# Substitutions in a nanobody against a bacterial nucleotidyltransferase

The target is a bacterial nucleotidyltransferase: MFKAEKQILKKIIGKLKKALGNGLIAVVAFGSRVRGDFTGESDFDVLIVVRERNADILNKIINIFQEFELKTNIPFSPIVKSMKTFEKEKAYQTGFFRNIESEGVPNNSCFHIRT

The starting binder is a 122-residue nanobody: EVQLVESGGGLVQPGGSLTLSCAASGFTSSNYTLAWYRQAPGKKRELVAGITTEGKAYYMDSVKGRFTISRDNAKNSVYLQMNSLRAEDTAVYYCAAMVLRLFPPGRGLRYWGQGTLVTVSS

The predicted pose of the binder on its target:
Amino acid sequence: MFKAEKQILKKIIGKLKKALGNGLIAVVAFGSRVRGDFTGESDFDVLIVVRERNADILNKIINIFQEFELKTNIPFSPIVKSMKTFEKEKAYQTGFFRNIESEGVPNNSCFHIRT
Amino acid sequence: EVQLVESGGGLVQPGGSLTLSCAASGFTSSNYTLAWYRQAPGKKRELVAGITTEGKAYYMDSVKGRFTISRDNAKNSVYLQMNSLRAEDTAVYYCAAMVLRLFPPGRGLRYWGQGTLVTVSS
């Protein structure tokens, strides 16, 4: 993942923290942009773990990513999971959890995802 | 089926004004970004202005203060008011819609109109 993309993600996290407060649990970049096997048209995959997943939270997240997609021309793919749902995926060792475990890059200094 | 239809292009003198309109139809979700792009001959397509679902606007630097984007969610329409037009604003202007996919996760979808020509010339 390029330095410029890391800086953009840090700005996104700052906005998410302001909008969600303690409802934001973790932000993890993953997928082809983290692996380095991407094109400029590849999605920027970002896992967002929240305390509660509801319509207000989803709208706040969507609008932040819409803003940054416009500013940067990066096609983001935000994936929003509640803490409860993510813990179930960890417990069941789902394919999604295994991908996060093997290639995920935590980008929130207050939160960590460990396998 | 998603459709985007632009209108309002034409010939205008430098310093003049023009309003572009785009009507969007066929969306099943209200959560999409609307934007105007432009492409001059021999150049790459570039974002001119965009507006989020909640109405937050973004502009390229060269049009800030001259262009205004707005949207009418009831009509599913986006507008670009272009003032103080310059020769370098001459291009085909495209309406675009960008849909973030949250469920299921996946590549975002981009839809394009056919374009409307704006010519700024004396």

The site spans a helix and a neighboring strand. The nanobody's CDR1 and CDR2 loops lie along the helix, meeting target I62, N63, Q66, E67 and L70. CDR3 reaches from that helix to target S77, P78 and I79 on the strand, and to target D43 in a loop. Numbering is sequential along each chain and follows no antibody scheme.

All structures and binding effects here come from computation, not measurement. Each mutant is compared with the current lead, initially the starting design.

## 1. P105→A

Would the P105→A mutant lose grip on the target? No, its predicted grip stays about the same.

In CDR3, alanine rests against target I79 just as proline does, so the ring seems unnecessary for this contact. Binder Y58 gains a hydrogen bond to target E67 without evident benefit. The lead keeps P105.

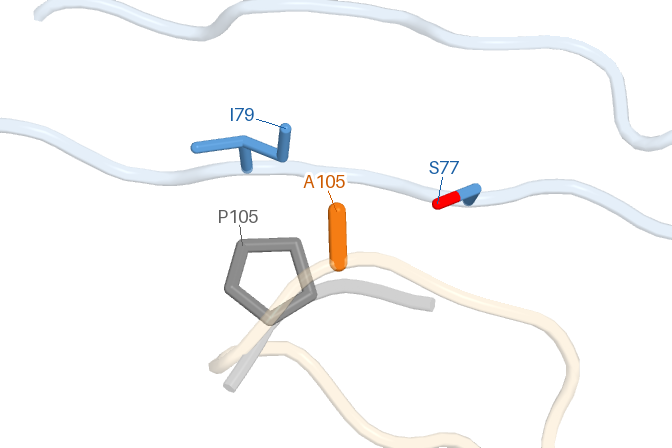
P105→A near target S77 and I79, with the old side chain gray, the new one orange and target residues blue. Each close-up shows one of several predicted models, with close polar atoms joined by dashes; only those that persist from model to model count as bonds in the text.

## 2. T33→I

Evaluate T33→I: better binder, worse binder, or equivalent? Equivalent, by prediction.

This CDR1 threonine touches target L70, and isoleucine reaches target Q66 as well. A more hydrophobic side chain should suit a neighboring leucine, but the added contact brings no clear advantage. T33 stays.

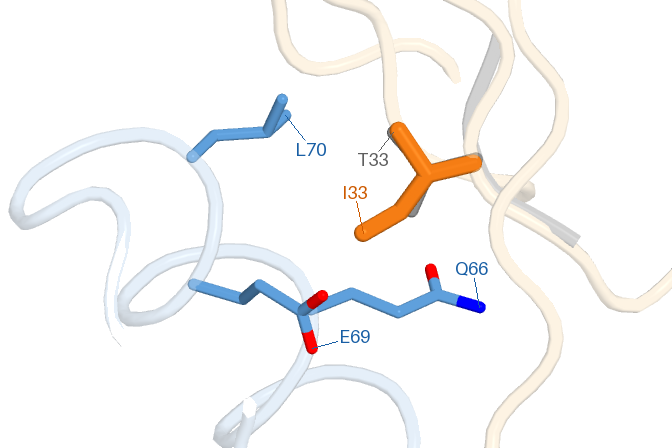
T33→I beside target Q66, E69 and L70.

## 3. G50→F

If G50→F were made, would binding suffer? Yes, it is predicted to suffer.

G50 in CDR2 only grazes target L70, and with phenylalanine the binder cannot be placed reliably. The likely explanation is that glycine occupies a space too tight for a ring. The lead is unchanged.

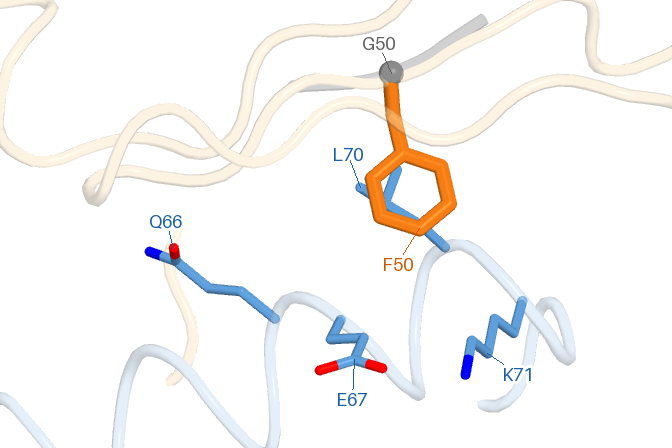
G50→F laid onto the earlier pose, near target Q66, E67, L70 and K71.

## 4. R110→Y

Is the R110→Y mutant predicted to be the better binder? No, it is predicted to be worse.

R110 in CDR3 forms a salt bridge with target E69. Neutral tyrosine cannot replace that charge pairing, which may be why no dependable binding arrangement emerges. R110 is retained.

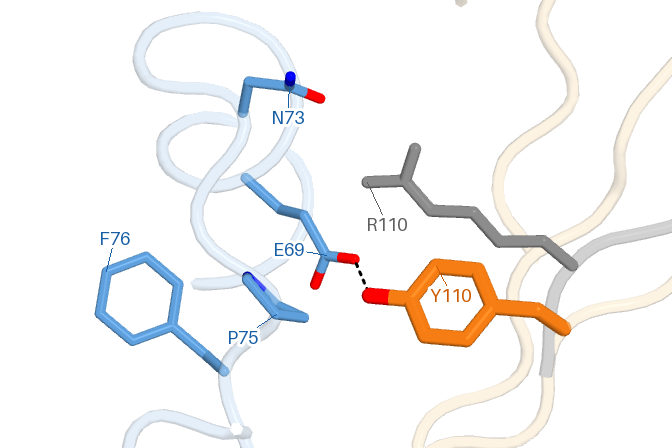
R110→Y with target E69, N73, P75 and F76.

## 5. F103→V

True or false: the F103→V mutant binds less tightly than the current lead. False; it is predicted to bind far more tightly.

F103 in CDR3 merely brushes target R53, and valine adds only glancing contact with target P78 and I79. The larger changes are next door: binder L102 gains a backbone-to-backbone hydrogen bond with target V80, and binder P104 settles against target I79. Valine is smaller and favors an extended backbone, so it may help the loop align with the target strand. This mutant becomes the lead.

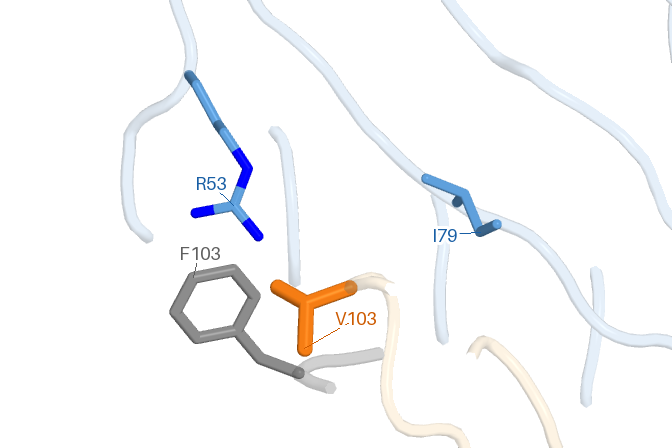
F103→V near target R53 and I79.

## 6. V103→S

Would V103→S cost the binder some grip? Yes, its modelled grip loosens.

Serine keeps none of valine's light contacts steadily. The binder shifts, with its T33 leaving target L70 for I62 and Q66. Small size alone therefore seems insufficient, and valine's branched, nonpolar shape may be what organizes the loop. V103 stays.

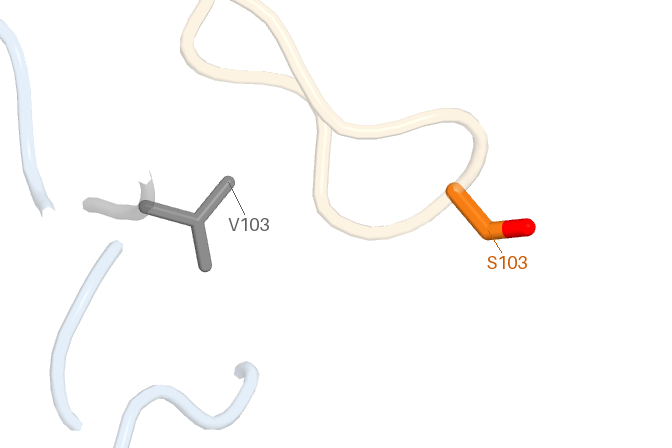
V103→S with the old binder laid onto the new pose and no target residue close enough to draw.

## 7. L102→D

Does L102→D give a better, worse or equivalent binder? A worse one, by prediction.

L102 in CDR3 nestles among target L58, I62, P78 and V80. Aspartate leaves this hydrophobic patch for target R53 and K81, forming a salt bridge with the lysine as the binder shifts. The new charge pair apparently cannot repay the lost nonpolar packing and backbone bond to target V80. The lead keeps L102.

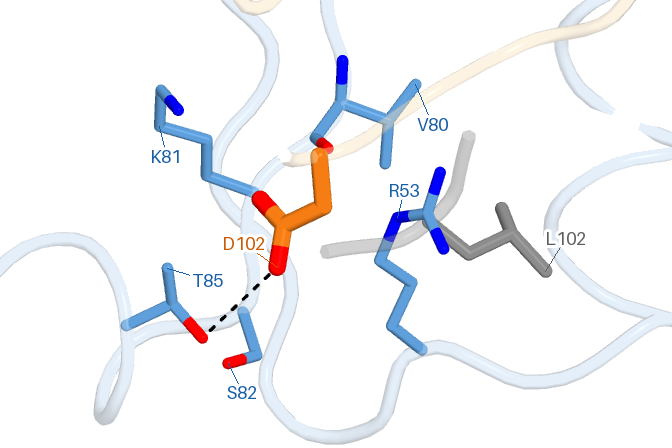
L102→D with the old binder laid onto the new pose, near target R53, V80 and K81.

## 8. L100→R

Would binding suffer with L100→R? No, it is expected to hold steady.

L100 in CDR3 contacts target I62, F65 and P78. Arginine keeps the proline contact and trades the others for a salt bridge with target E69 and a hydrogen bond to the backbone of target F76. Polar gains may roughly offset packing losses. The substitution is not carried forward.

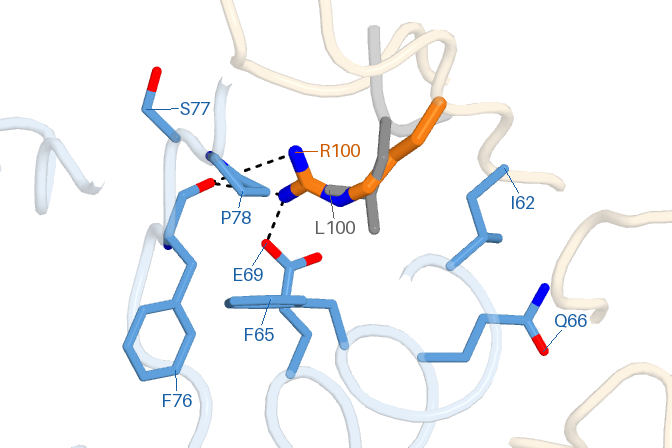
L100→R among target I62, F65, E69, F76 and P78.

## 9. G106→F

Is the G106→F mutant predicted to bind better than the lead? No, the prediction is weaker binding.

This CDR3 position keeps its backbone hydrogen bond to target S77, and the ring adds contact with target I79. However, binder P104 loses that same isoleucine, binder L102 loses its bond to target V80, and binder R107 no longer rests against target D43. The ring seems to gain its contact by displacing its neighbors. G106 remains.

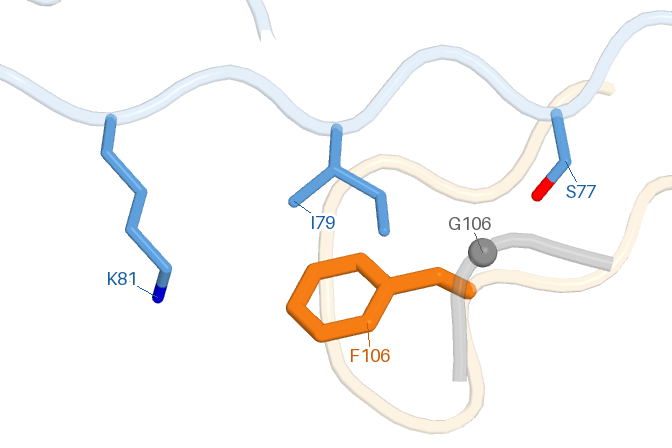
G106→F beside target S77, I79 and K81.

## 10. L102→F

True or false: the L102→F mutant binds less tightly than the current lead. True, its computed binding is weaker.

Phenylalanine still meets target L58, I62 and V80, but loses target P78 and the backbone bond to V80. The salt bridge from binder R107 to target D43 also goes. Taken with the aspartate result, this suggests that the patch needs leucine's shape as well as its hydrophobicity. L102 stays.

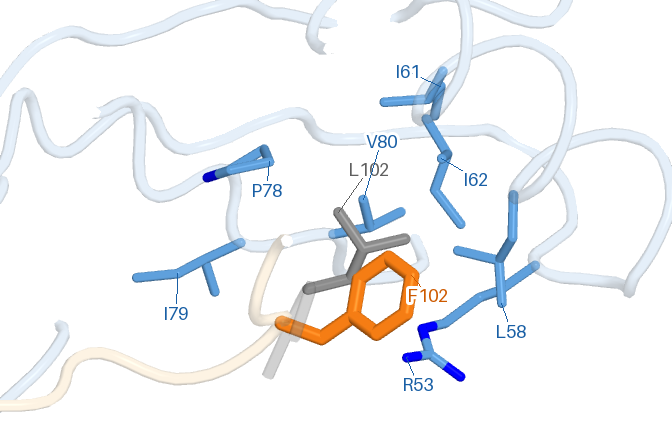
L102→F among target L58, I62, P78 and V80.

## 11. T52→I

If the T52→I mutant were made, would its grip loosen? No, its predicted grip is about the same.

T52 in CDR2 lies against target Q66 and E67, whereas isoleucine touches only the glutamine. Other contacts also disappear, including the hydrogen bond from binder N31 to target Q66. The contacts do not explain why this costs so little. The lead keeps T52.

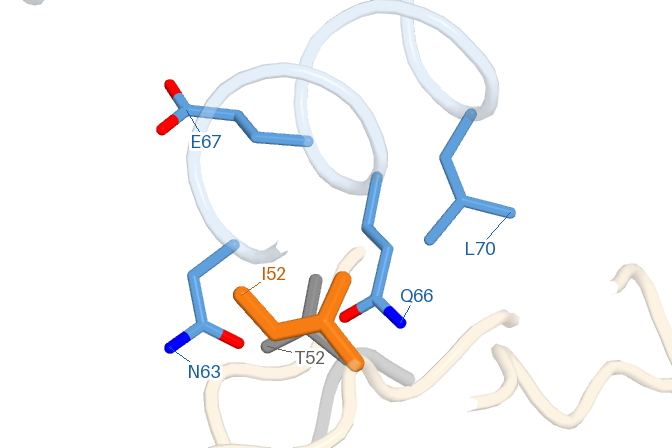
T52→I near target N63, Q66, E67 and L70.

## 12. L100→Y

Evaluate L100→Y: better, worse or equivalent? It is predicted to be a better binder.

Tyrosine retains leucine's contacts with target F65 and P78 and extends to target Q66 and F76. It also hydrogen-bonds to target E69 and the backbone of target F65. A broad ring plausibly fills the space between helix and strand more fully, though this mutant alone cannot separate packing from hydrogen bonding. Y100 joins V103 in the new lead.

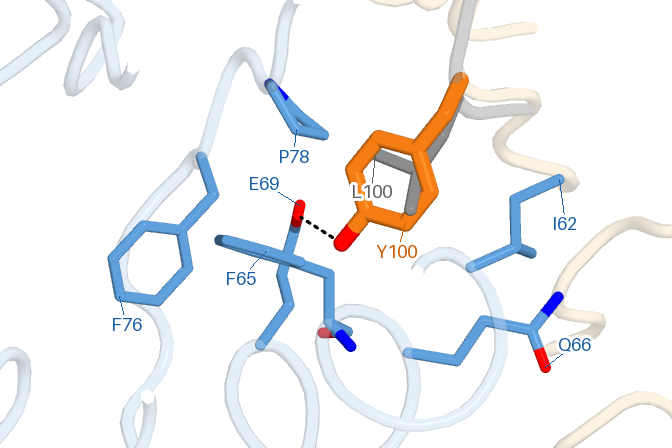
L100→Y among target F65, Q66, E69, F76 and P78.

## 13. I51→W

If I51→W were made, would binding suffer? Yes, predicted binding suffers greatly.

I51 in CDR2 hardly reaches target L70, yet the tryptophan mutant has no trustworthy placement on the target. This position usually faces into a nanobody's core, so a bulky ring may distort the support for CDR2. I51 is retained.

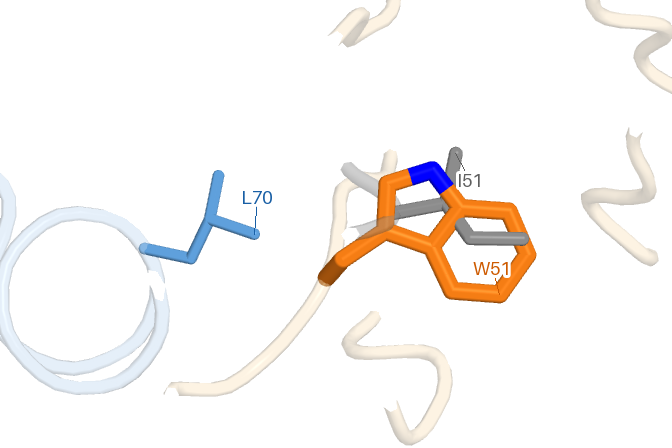
I51→W laid onto the earlier pose, near target L70.

## 14. T33→L

Is the T33→L mutant predicted to be the better binder here? Yes, it is predicted to be better.

Leucine keeps threonine's contact with target L70 and adds target Q66. Binder E54 gains a backbone hydrogen bond to target N63, while binder N31 loses its bond to target Q66. Isoleucine reaches the same residues without benefit, so leucine's shape may matter, although that comparison involves an earlier lead. L33 is carried forward.

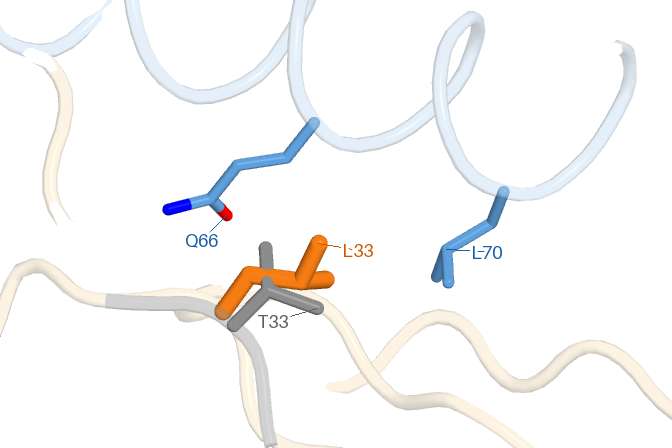
T33→L beside target Q66 and L70.

## 15. R107→N

True or false: R107→N weakens binding relative to the current lead. False; modelled binding is roughly equal.

R107 in CDR3 forms a salt bridge with target D43. Asparagine gives this up and makes a backbone hydrogen bond to target S77. Either the new bond compensates or the bridge contributes little, as is common for charge pairs exposed to water. R107 stays.

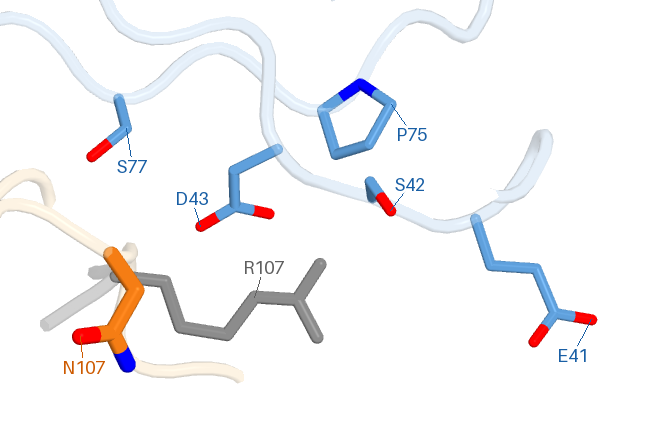
R107→N near target E41, D43 and S77.

## 16. Y100→F

Would the Y100→F mutant lose grip on the target? No, its grip is expected to stay about the same.

Removing the hydroxyl eliminates the hydrogen bonds to target F65 and E69, but the ring still lies among target I62, F65, Q66, F76 and P78. Aromatic packing thus looks like the main advantage over leucine, although new hydrogen bonds elsewhere, to target Q66 and R53, may compensate. The lead keeps Y100.

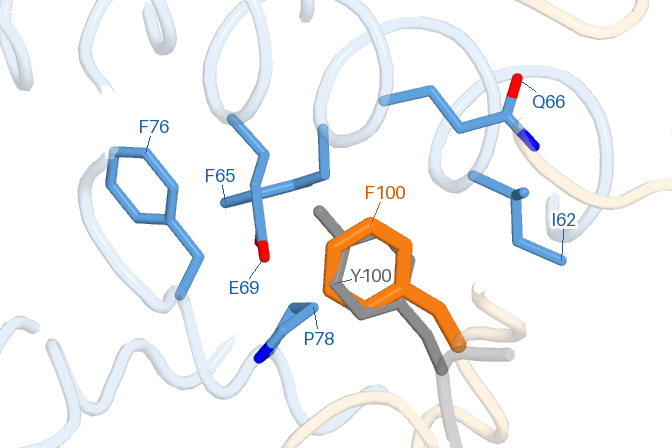
Y100→F among target I62, F65, Q66, E69, F76 and P78.

## 17. Y32→F

Is Y32→F better, worse or equivalent for binding? The prediction is equivalent.

Either ring at this CDR1 position only skims target Q66, so the hydroxyl appears to do little at the interface. Y32 remains.

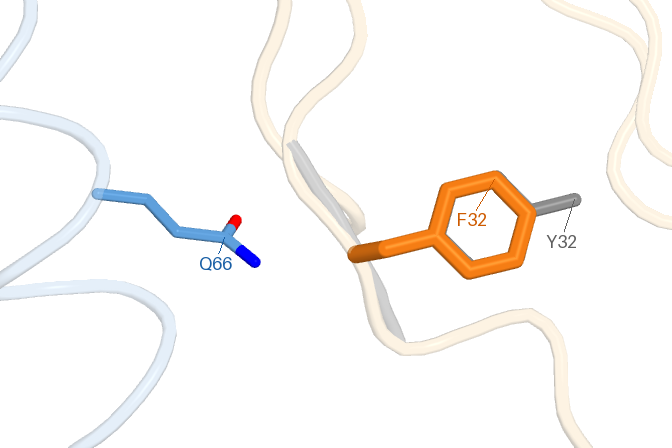
Y32→F near target Q66.

## 18. L33→V

Would binding suffer if L33→V were made? Yes, predicted binding falls sharply.

Valine still touches target Q66 and L70, so the contacts at this position do not explain the size of the drop. Nearby, binder T52 loses target E67, and binder E54 bonds to target N63 through its side chain instead of its backbone. Valine, threonine and isoleucine all branch next to the backbone, and leucine's more distant branch may fit the helix better. L33 stays.

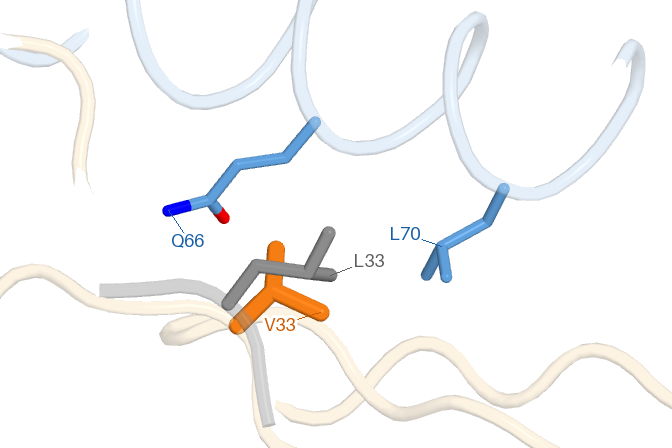
L33→V beside target Q66 and L70.

## The best design and what the target favors

The best design carries T33→L/L100→Y/F103→V: EVQLVESGGGLVQPGGSLTLSCAASGFTSSNYLLAWYRQAPGKKRELVAGITTEGKAYYMDSVKGRFTISRDNAKNSVYLQMNSLRAEDTAVYYCAAMVYRLVPPGRGLRYWGQGTLVTVSS

It is predicted to bind far better than the start, with moderate confidence in the modelled interface.

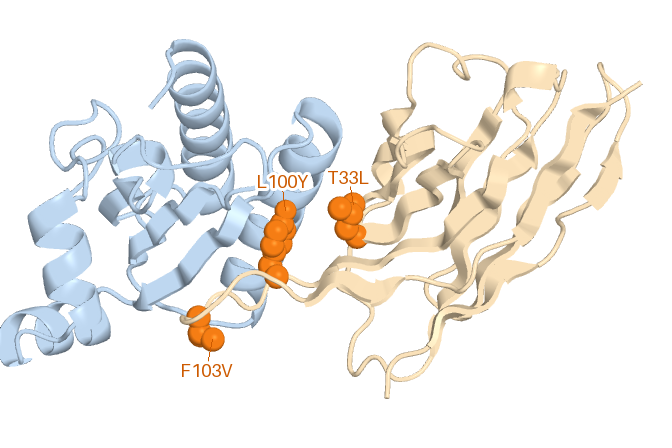
The whole final complex, with the target pale blue, the binder pale orange and the side chains of T33→L/L100→Y/F103→V as orange spheres.

The predictions favor well-shaped hydrophobic side chains across the target's helix and strand. That means leucine at binder position 33 against target Q66 and L70, tyrosine or phenylalanine at binder position 100 between target F65 and P78, and leucine at binder position 102 beside target L58, I62 and V80. Valine is favored at binder position 103, probably because it helps the neighboring backbone pair with the strand. Among polar contacts, the predictions support keeping binder R110 opposite target E69, while binder R107 and T52 tolerate the replacements tried.

They disfavor bulky rings at binder positions 50, 51, 102, 103 and 106, along with aspartate at 102, serine at 103 and valine at 33. An added contact seems to help only when the surrounding loop can still sit well against the target.